Mutating a helical minibinder against riboflavin synthase

The binder covers a largely hydrophobic surface of bacterial riboflavin synthase, made up of a loop rich in leucine and glycine, a helix with exposed aliphatic and aromatic side chains, and part of the C-terminal tail. A 66-residue minibinder, it meets this surface mainly with its second and third helices. All structures and binding outcomes here come from computational prediction, not measurement.

Target sequence: MFTGIVEGRGKVLRAESRGQGRRLLLEVPIDLTDVQVGDSININGVCLTVVEKKGQTLAVDLSSETLQKTVLGELREGDQVNLERALRVGDRLGGHIVTGHVDGIGVITERREEGDFLRLSIRVPGAVVKYVVQKGSIAIDGISLTANECRGEEVEITLIPYTIKKTTLINKKIGDRVNVEADILGKYVERMMNRGGEKPRGLDLSFLKEHGFIGGE

Starting binder sequence: QSPLEIFKEMADKLFEAIENGKDLVEVLKMFEELLEFYDKYIDDEDDEEAAEAIIIAYMKIMKKYR

A model of the two together, with the target as the first chain:
Amino acid sequence: MFTGIVEGRGKVLRAESRGQGRRLLLEVPIDLTDVQVGDSININGVCLTVVEKKGQTLAVDLSSETLQKTVLGELREGDQVNLERALRVGDRLGGHIVTGHVDGIGVITERREEGDFLRLSIRVPGAVVKYVVQKGSIAIDGISLTANECRGEEVEITLIPYTIKKTTLINKKIGDRVNVEADILGKYVERMMNRGGEKPRGLDLSFLKEHGFIGGE
Amino acid sequence: QSPLEIFKEMADKLFEAIENGKDLVEVLKMFEELLEFYDKYIDDEDDEEAAEAIIIAYMKIMKKYR
């Protein structure tokens, strides 16, 4: 499990075919002292297993399914990636609960710089966008972000300067593809609300309202 | 024991761990196990009740550890 608070940008040093899959060798800008072979790491929103570690480099294996269902198949030598280590003892939940299991691939449809902020619009597949609500959380390439507006299949996000500096989103252009993970809360709320029953007594309705789930249809 | 009864016991243990202030890593591991059990064993008949418990767990985690 991850938080969607990206720790830095890695660089693809090598991408090697491994049967139907691929091995990526990454140069990593964060301290790897506590990272071991077998640990989980989030790369552009995809939960992967560290298979080799040497100094400030890591290797991960991409399955054929990962190559087909995510944008990781587009990665080439020299490309940058968002990195987040798995949660460690004593860590706080800085963003939202991010699993590292990509729900679909989005496409950037609009890009505007507004002072020091960056606004992006992303077309999200219908099967995924149904779980995304205005003012709710969404993970884009592993980055926890607020869905400022949702209009049909279009989701608008705004990046603050800190996020722009720490992540790959500064380099994204209209037409570029990104990994999308909907907030898992949206999946279970959608299931409950579609049953048509009375609102459950155990739920904190103010929390659901704050995250955009109540009144959003 | 039915799958739903097992699920409820797992959820109760998770709620207790959150209330007792267990570390976030432990809590999220228990939450992940609960989600995996839901996906594998909870059928459509029990779906609404199990989904409610997952939402409650999510809300408790966000309230406690943010």

Each round mutates the reference, meaning the best design so far, and is judged against it. Mutations are always in the binder, and residues numbered above 66 always belong to the target.

Round 1 tries p.Ile56Tyr/p.Tyr58Gly, and predicted affinity stays about the same. The binder's Tyr58 lies against Ile97, Ile184, Leu185 and Phe207 and hydrogen-bonds to Asp183, whereas glycine only grazes Leu185. Position 56 also loses Gly202 and Leu203. New contacts from the binder's Leu35 to Ile184 and Met59 to Phe213 may compensate, but so much loss at so little cost is hard to explain. The starting design remains the reference.

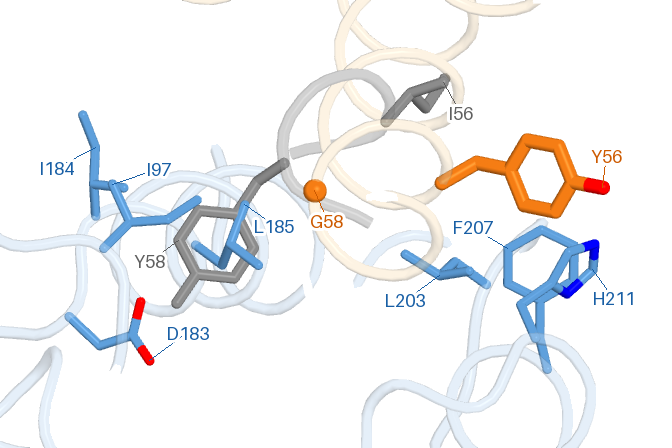
Binder mutations p.Ile56Tyr/p.Tyr58Gly near Ile97, Asp183 and Leu203, with old side chains gray, new ones orange and target residues blue. Throughout, dashed lines are the polar contacts of just the one model drawn; the discussion ignores those that don't recur across predictions.

Round 2 brings p.Leu28Asp/p.Glu48Met/p.Glu52His/p.Ile61Val, and there is reason to expect much weaker binding. The variant cannot be placed reliably on the target, so its contacts are unknown. In the reference, the binder's Leu28 nestles among the target's Met1, Leu87 and Ile97. Burying a carboxylate there is a plausible cause, although it is not tested alone.

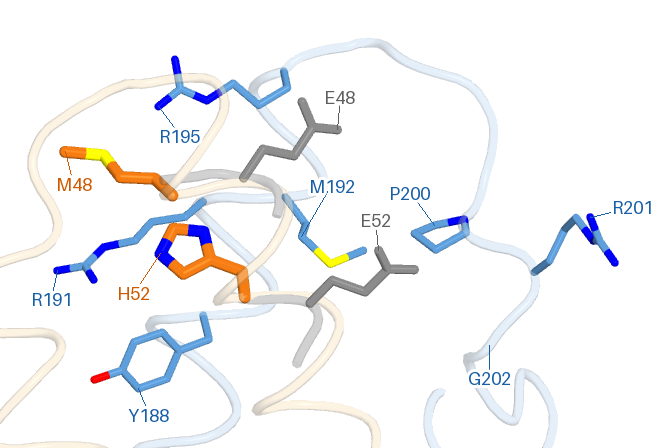
Mutations p.Glu48Met/p.Glu52His, laid onto the reference pose, beside target Arg191, Met192 and Arg195.

For the p.Leu35Phe/p.Ile55Tyr variant of round 3, we'd expect binding to be weaker than the reference's. Binder position 35 trades Tyr188 for Ile184. Tyrosine at 55 keeps isoleucine's contacts with Leu185, Tyr188, Val189 and Met192 and exchanges Leu203 for Phe213, while the binder's Tyr38 loses its hydrogen bond to Arg191. The two added rings may disturb the fit along the target helix.

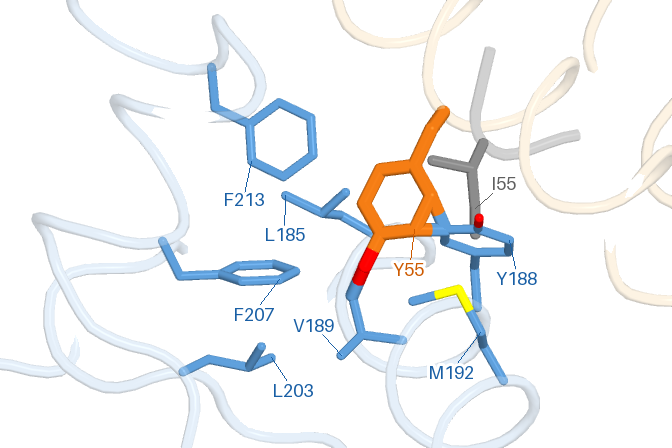
Mutation p.Ile55Tyr among target Leu185, Tyr188, Val189 and Met192.

In round 4, the predicted effect of p.Leu35Ile/p.Met62Ile on binding is neutral. The binder's Ile35 rests on Tyr188 just as leucine does. Its Met62 reaches Leu93, His96 and Phe207, while the shorter isoleucine merely brushes Leu93, which suggests that those contacts contribute little. Neither mutation is kept.

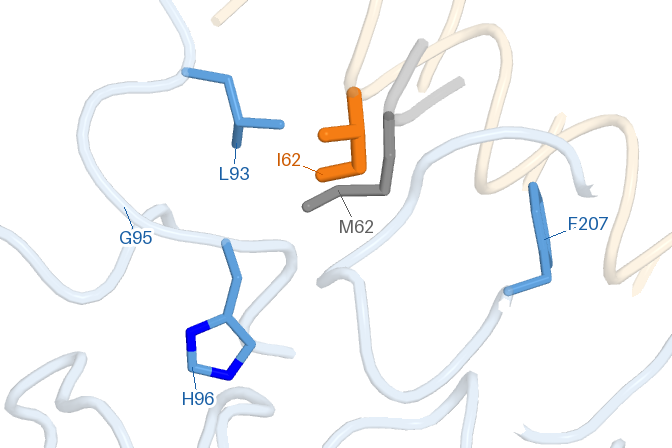
Mutation p.Met62Ile beside target Leu93, His96 and Phe207.

Round 5 tests p.Asp23Phe/p.Ile54Trp, and predicted affinity goes down. The binder's Asp23 hydrogen-bonds to the backbone of Gly90; phenylalanine stays against Val89 and Gly90 but has no polar group to make that bond. Tryptophan at 54 still meets Tyr188, yet the binder's Leu35 loses that ring. Either the missing bond or crowding around Tyr188 could be responsible.

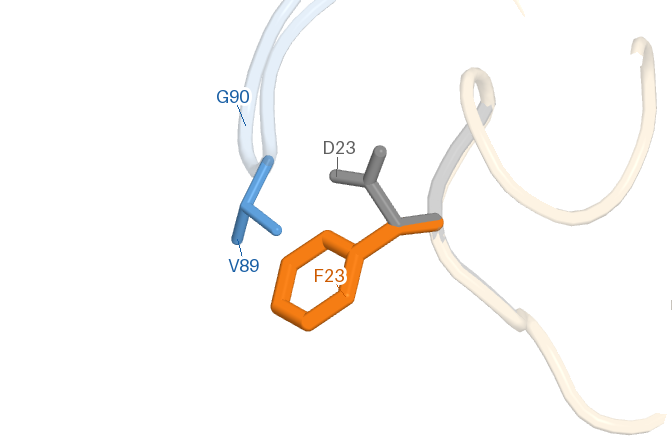
Mutation p.Asp23Phe at target Val89 and Gly90, with the old binder laid onto the new pose.

In round 6, there is reason to expect that p.Asp47Trp/p.Glu48Gln/p.Ala51Trp/p.Ile55Met weakens binding. The salt bridge from the binder's Asp47 to Arg195 gives way to packing. Tryptophan at 51 spreads over Tyr188, Val189, Met192 and Leu203, all former partners of binder Ile55, while methionine at 55 meets only Leu185 and Leu208. The large ring may displace its neighbour one helical turn away instead of adding to its grip.

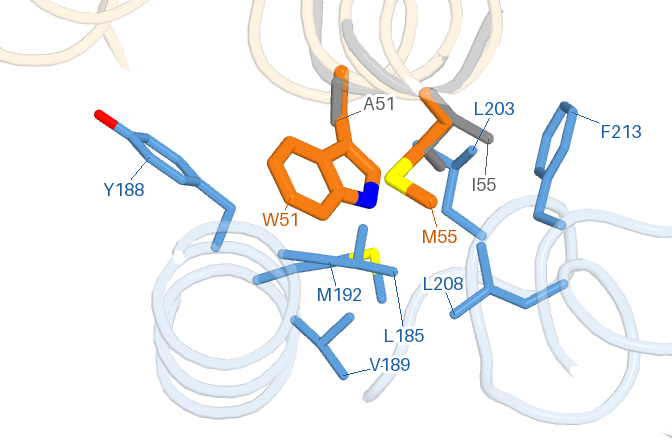
Mutations p.Ala51Trp/p.Ile55Met near target Leu185, Tyr188 and Met192, with the old binder laid onto the new pose.

Round 7 introduces p.Ala51Tyr/p.Met62Tyr/p.Tyr65Trp/p.Arg66Lys, for which we'd expect binding on par with the reference's. Tyrosine at 51 adds Arg191, Met192 and Arg195, while tyrosine at 62 leaves Leu93 and His96 to lie on Phe207 and His211. Lysine at 66 preserves the hydrogen bond to Gly95. Position 65 keeps its bond to Leu93, understandably, since only backbone atoms are involved. The reference is unchanged.

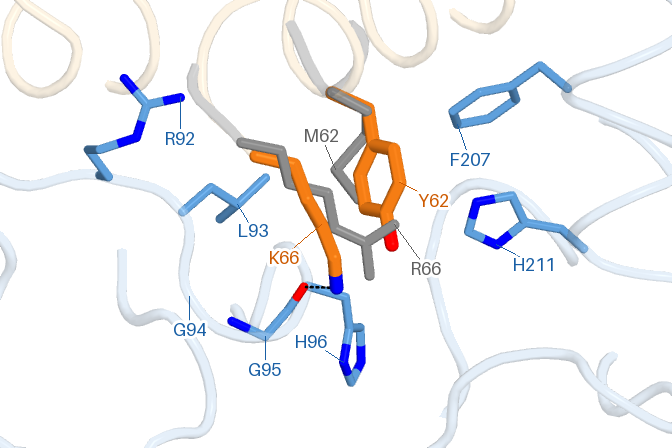
Mutations p.Met62Tyr/p.Arg66Lys near target Arg92, Gly95, Phe207 and His211.

In round 8, the modelled effect of p.Leu24Asn/p.Glu52Tyr/p.Ile54Met/p.Tyr58Phe is a reduction in binding. The binder's Leu24 sits against Leu87, Arg92 and Leu93. Asparagine instead hydrogen-bonds to the backbone of Arg88, Gly90 and Asp91, and the bond from binder Asp23 to Gly90 disappears. Polar groups must shed water to pair up, so the new bonds may not repay the lost packing. Phenylalanine at 58 cannot bond to Asp183, but round 1 tolerates that loss.

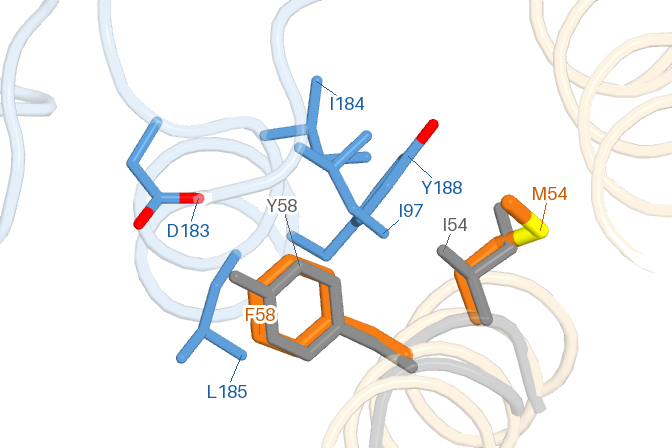
Mutations p.Ile54Met/p.Tyr58Phe near target Asp183, Ile184 and Tyr188, with the old binder laid onto the new pose.

Round 9 makes p.Ile55Phe/p.Tyr58Leu/p.Met59Gln/p.Met62Ile, and predicted affinity is essentially unchanged. Phenylalanine at 55 and leucine at 58 keep the target helix covered around Leu185 and Tyr188, which may be why losing the Asp183 bond again costs little. Of their former partners, binder positions 59 and 62 retain only Phe207. The variant is set aside.

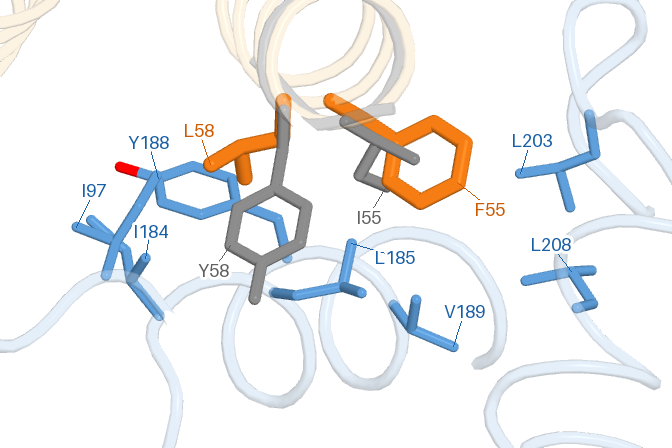
Mutations p.Ile55Phe/p.Tyr58Leu against target Ile184, Leu185, Tyr188 and Val189.

In round 10, there is reason to expect that p.Ile55Val/p.Met59Phe strengthens binding. The binder's Met59 contacts Leu203, Asp204 and Phe207, whereas phenylalanine gathers Leu185, Leu208, Phe213 and Ile214. Valine at 55 gives up Met192 and Leu203, holds Leu185, Tyr188 and Val189, and gains Phe213, as do binder positions 52 and 56. The small side chain and the ring seem to build a hydrophobic cluster joining the target's helix and tail, though their separate shares are unknown. This variant becomes the reference.

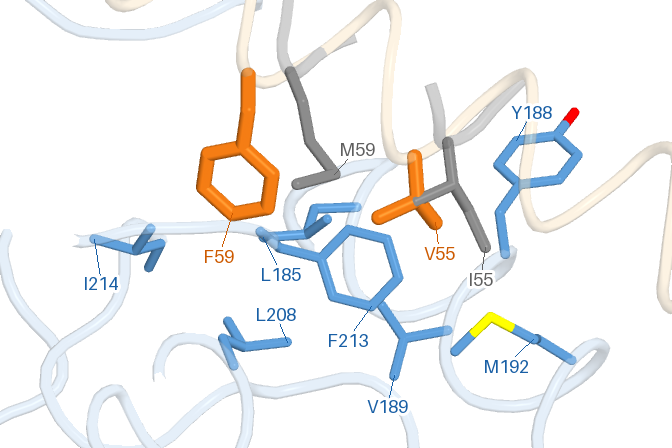
Mutations p.Ile55Val/p.Met59Phe among target Leu185, Leu208, Phe213 and Ile214.

For p.Tyr38Phe/p.Asp44Pro/p.Glu48Pro/p.Met62Arg in round 11, we'd expect binding much like the new reference's. Phenylalanine at 38 lies on Tyr188 and Arg191 as tyrosine does, so the hydroxyl looks dispensable. Both prolines give up contact with Arg195, and arginine at 62 loses His96 and hardly reaches Leu93. A new hydrogen bond from the binder's Asp39 to Tyr188 may offset these losses. The variant is not adopted.

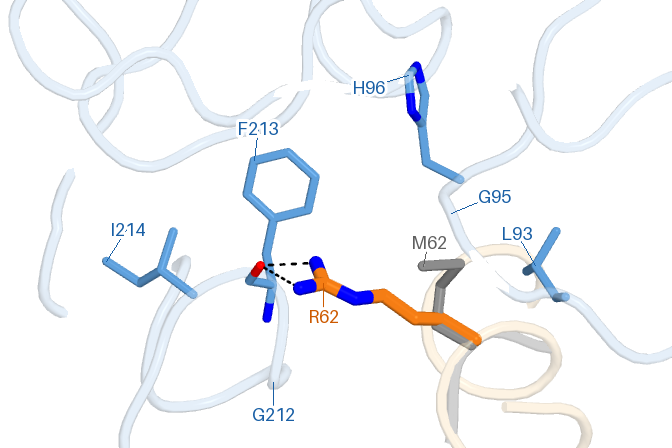
Mutation p.Met62Arg near target Leu93, His96 and Phe213.

In round 12, the computed effect of p.Val25Ile/p.Asp47Gly/p.Glu48Pro/p.Glu52Lys on binding is an improvement. Isoleucine at 25 adds Val89 to valine's Leu87 and Arg88. Positions 48 and 52 stay on Met192, position 47 remains marginal, and binder Asp39 again bonds to Tyr188. Removing three acidic residues and placing proline early in the third helix might alter how that helix sits, but the contacts single out no cause. All four mutations pass into the reference.

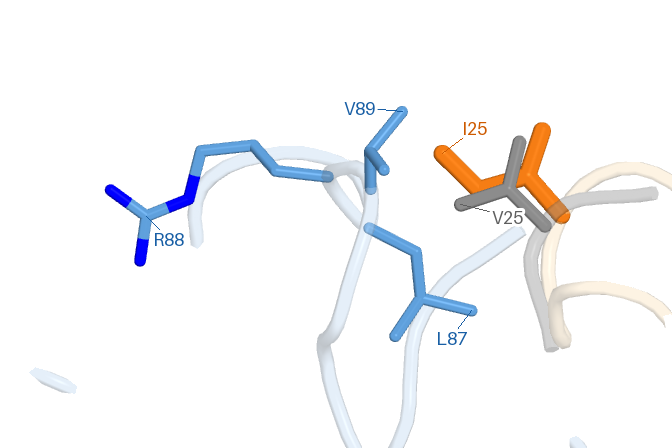
Mutation p.Val25Ile beside target Leu87, Arg88 and Val89.

Round 13 tries p.Ile25Val/p.Leu35Gln/p.Ala57Ile/p.Met62Arg, and predicted affinity holds level. Returning to valine at 25 forfeits Val89, glutamine at 35 still leans on Tyr188, and position 57 makes no lasting contact either way. Arginine at 62 trades packing on Leu93 and Ile97 for hydrogen bonds to Ser137 and the Gly95 backbone. Either the Val89 contact is worth little or these bonds make up for it. The reference stands.

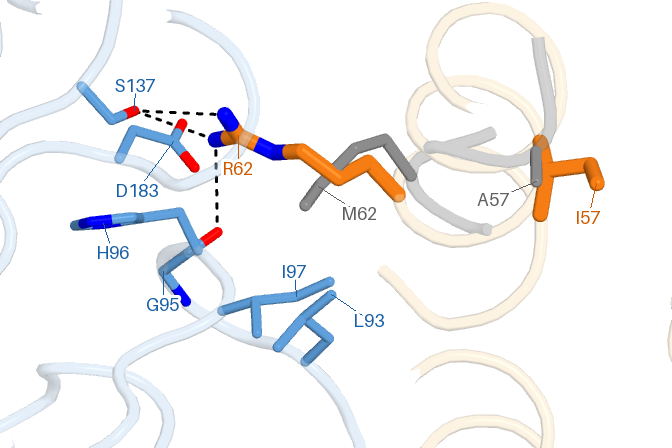
Mutations p.Ala57Ile/p.Met62Arg with target Gly95, His96 and Ser137.

Round 14 brings p.Phe31Tyr/p.Pro48Arg/p.Val55Ala/p.Tyr65Phe, and there is reason to expect weaker binding. Binder positions 31, 48 and 65 keep their partners. Alanine at 55, however, loses Tyr188, Val189 and Phe213 and scarcely meets Leu185, while the binder's Ala51 and Tyr58 also shed contacts with the target helix. An underfilled hydrophobic cluster is the likeliest explanation.

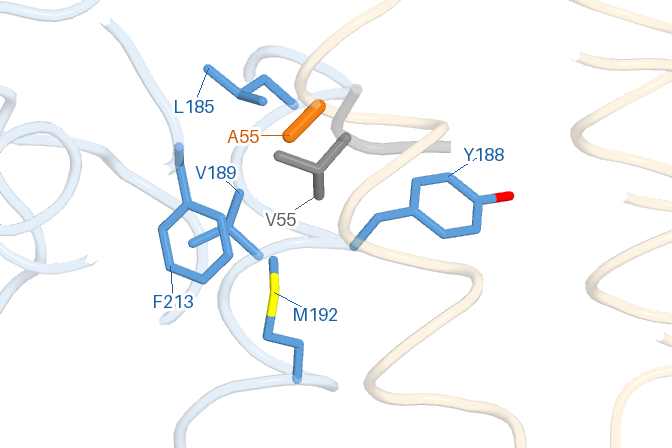
Mutation p.Val55Ala among target Leu185, Tyr188, Val189 and Phe213.

For p.Leu24Trp/p.Phe59Thr in round 15, we'd expect binding to be far weaker than the reference's. Tryptophan at 24 keeps leucine's partners and adds the target's Thr3 and Asp91. The small, polar threonine at 59 loses Leu185, Phe213 and Ile214, the binder shifts, and its Val55 parts from Phe213. Loss of the ring probably matters, but glutamine at 59 is tolerated in round 9, in an earlier design, so the bulky tryptophan may share the blame.

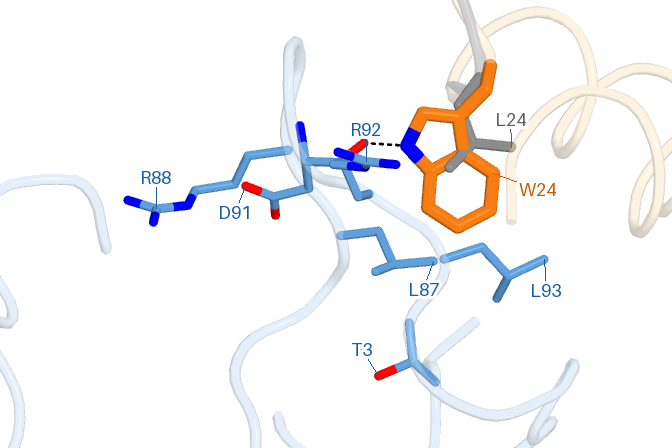
Mutation p.Leu24Trp near target Thr3, Leu87, Asp91 and Leu93, with the old binder laid onto the new pose.

In round 16, the predicted effect of p.Pro48Leu/p.Ala51Met is a reduction in binding. Both new side chains touch Met192, and position 51 keeps Tyr188 but loses Arg191. Despite new polar contacts to Arg195, the binder's Lys52 comes off Met192 and its Val55 off Tyr188. The start of the third helix may sit less well, though size at 51 is an incomplete explanation, given the tyrosine tolerated in round 7.

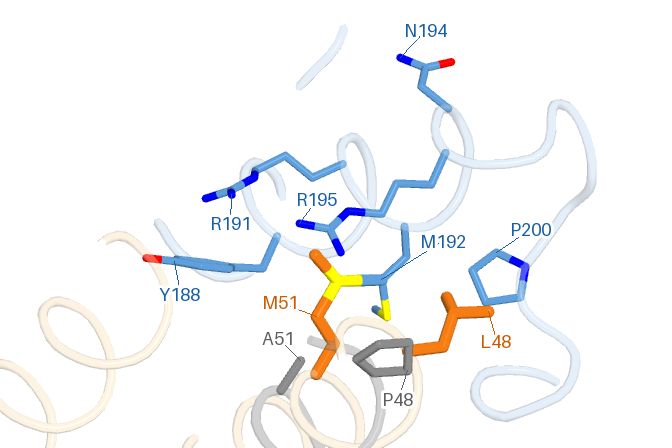
Mutations p.Pro48Leu/p.Ala51Met beside target Tyr188, Arg191, Met192 and Arg195.

The best design is therefore that of round 12, which carries p.Val25Ile/p.Asp47Gly/p.Glu48Pro/p.Glu52Lys/p.Ile55Val/p.Met59Phe. It is predicted to bind far better than the starting design, and its interface is modelled with confidence.

Final binder sequence: QSPLEIFKEMADKLFEAIENGKDLIEVLKMFEELLEFYDKYIDDEDGPEAAKAIVIAYFKIMKKYR

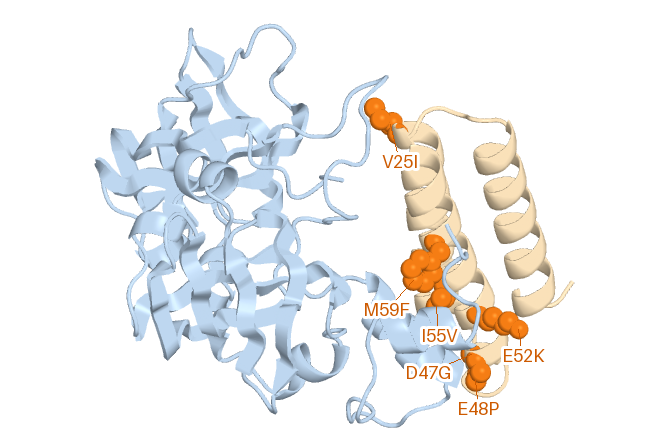
The final complex, with the target pale blue, the binder pale orange and side chains that differ from the start as orange spheres.

The predictions favor a closely fitted hydrophobic centre, with valine at binder position 55 and phenylalanine at 59 together covering Leu185, Tyr188, Val189, Phe213 and Ile214. On the target loop from Leu87 to Ile97, they favor leucines at 24 and 28, a branched aliphatic residue at 25, and aspartate at 23 to bond with the Gly90 backbone. Near Met192, the preferred combination is glycine at 47, proline at 48, alanine at 51 and lysine at 52. Positions 58 and 62 accept varied side chains despite their many contacts, and 65 bonds through its backbone with each aromatic residue tried.

The changes to avoid, all inferred from combined mutations, are a charge at 28, a polar or very bulky residue at 24, phenylalanine at 23, alanine or tyrosine at 55, threonine at 59, and tryptophan at 51 or 54. On this surface, predicted binding seems to depend more on how neighbouring side chains fit together than on how much any one of them touches.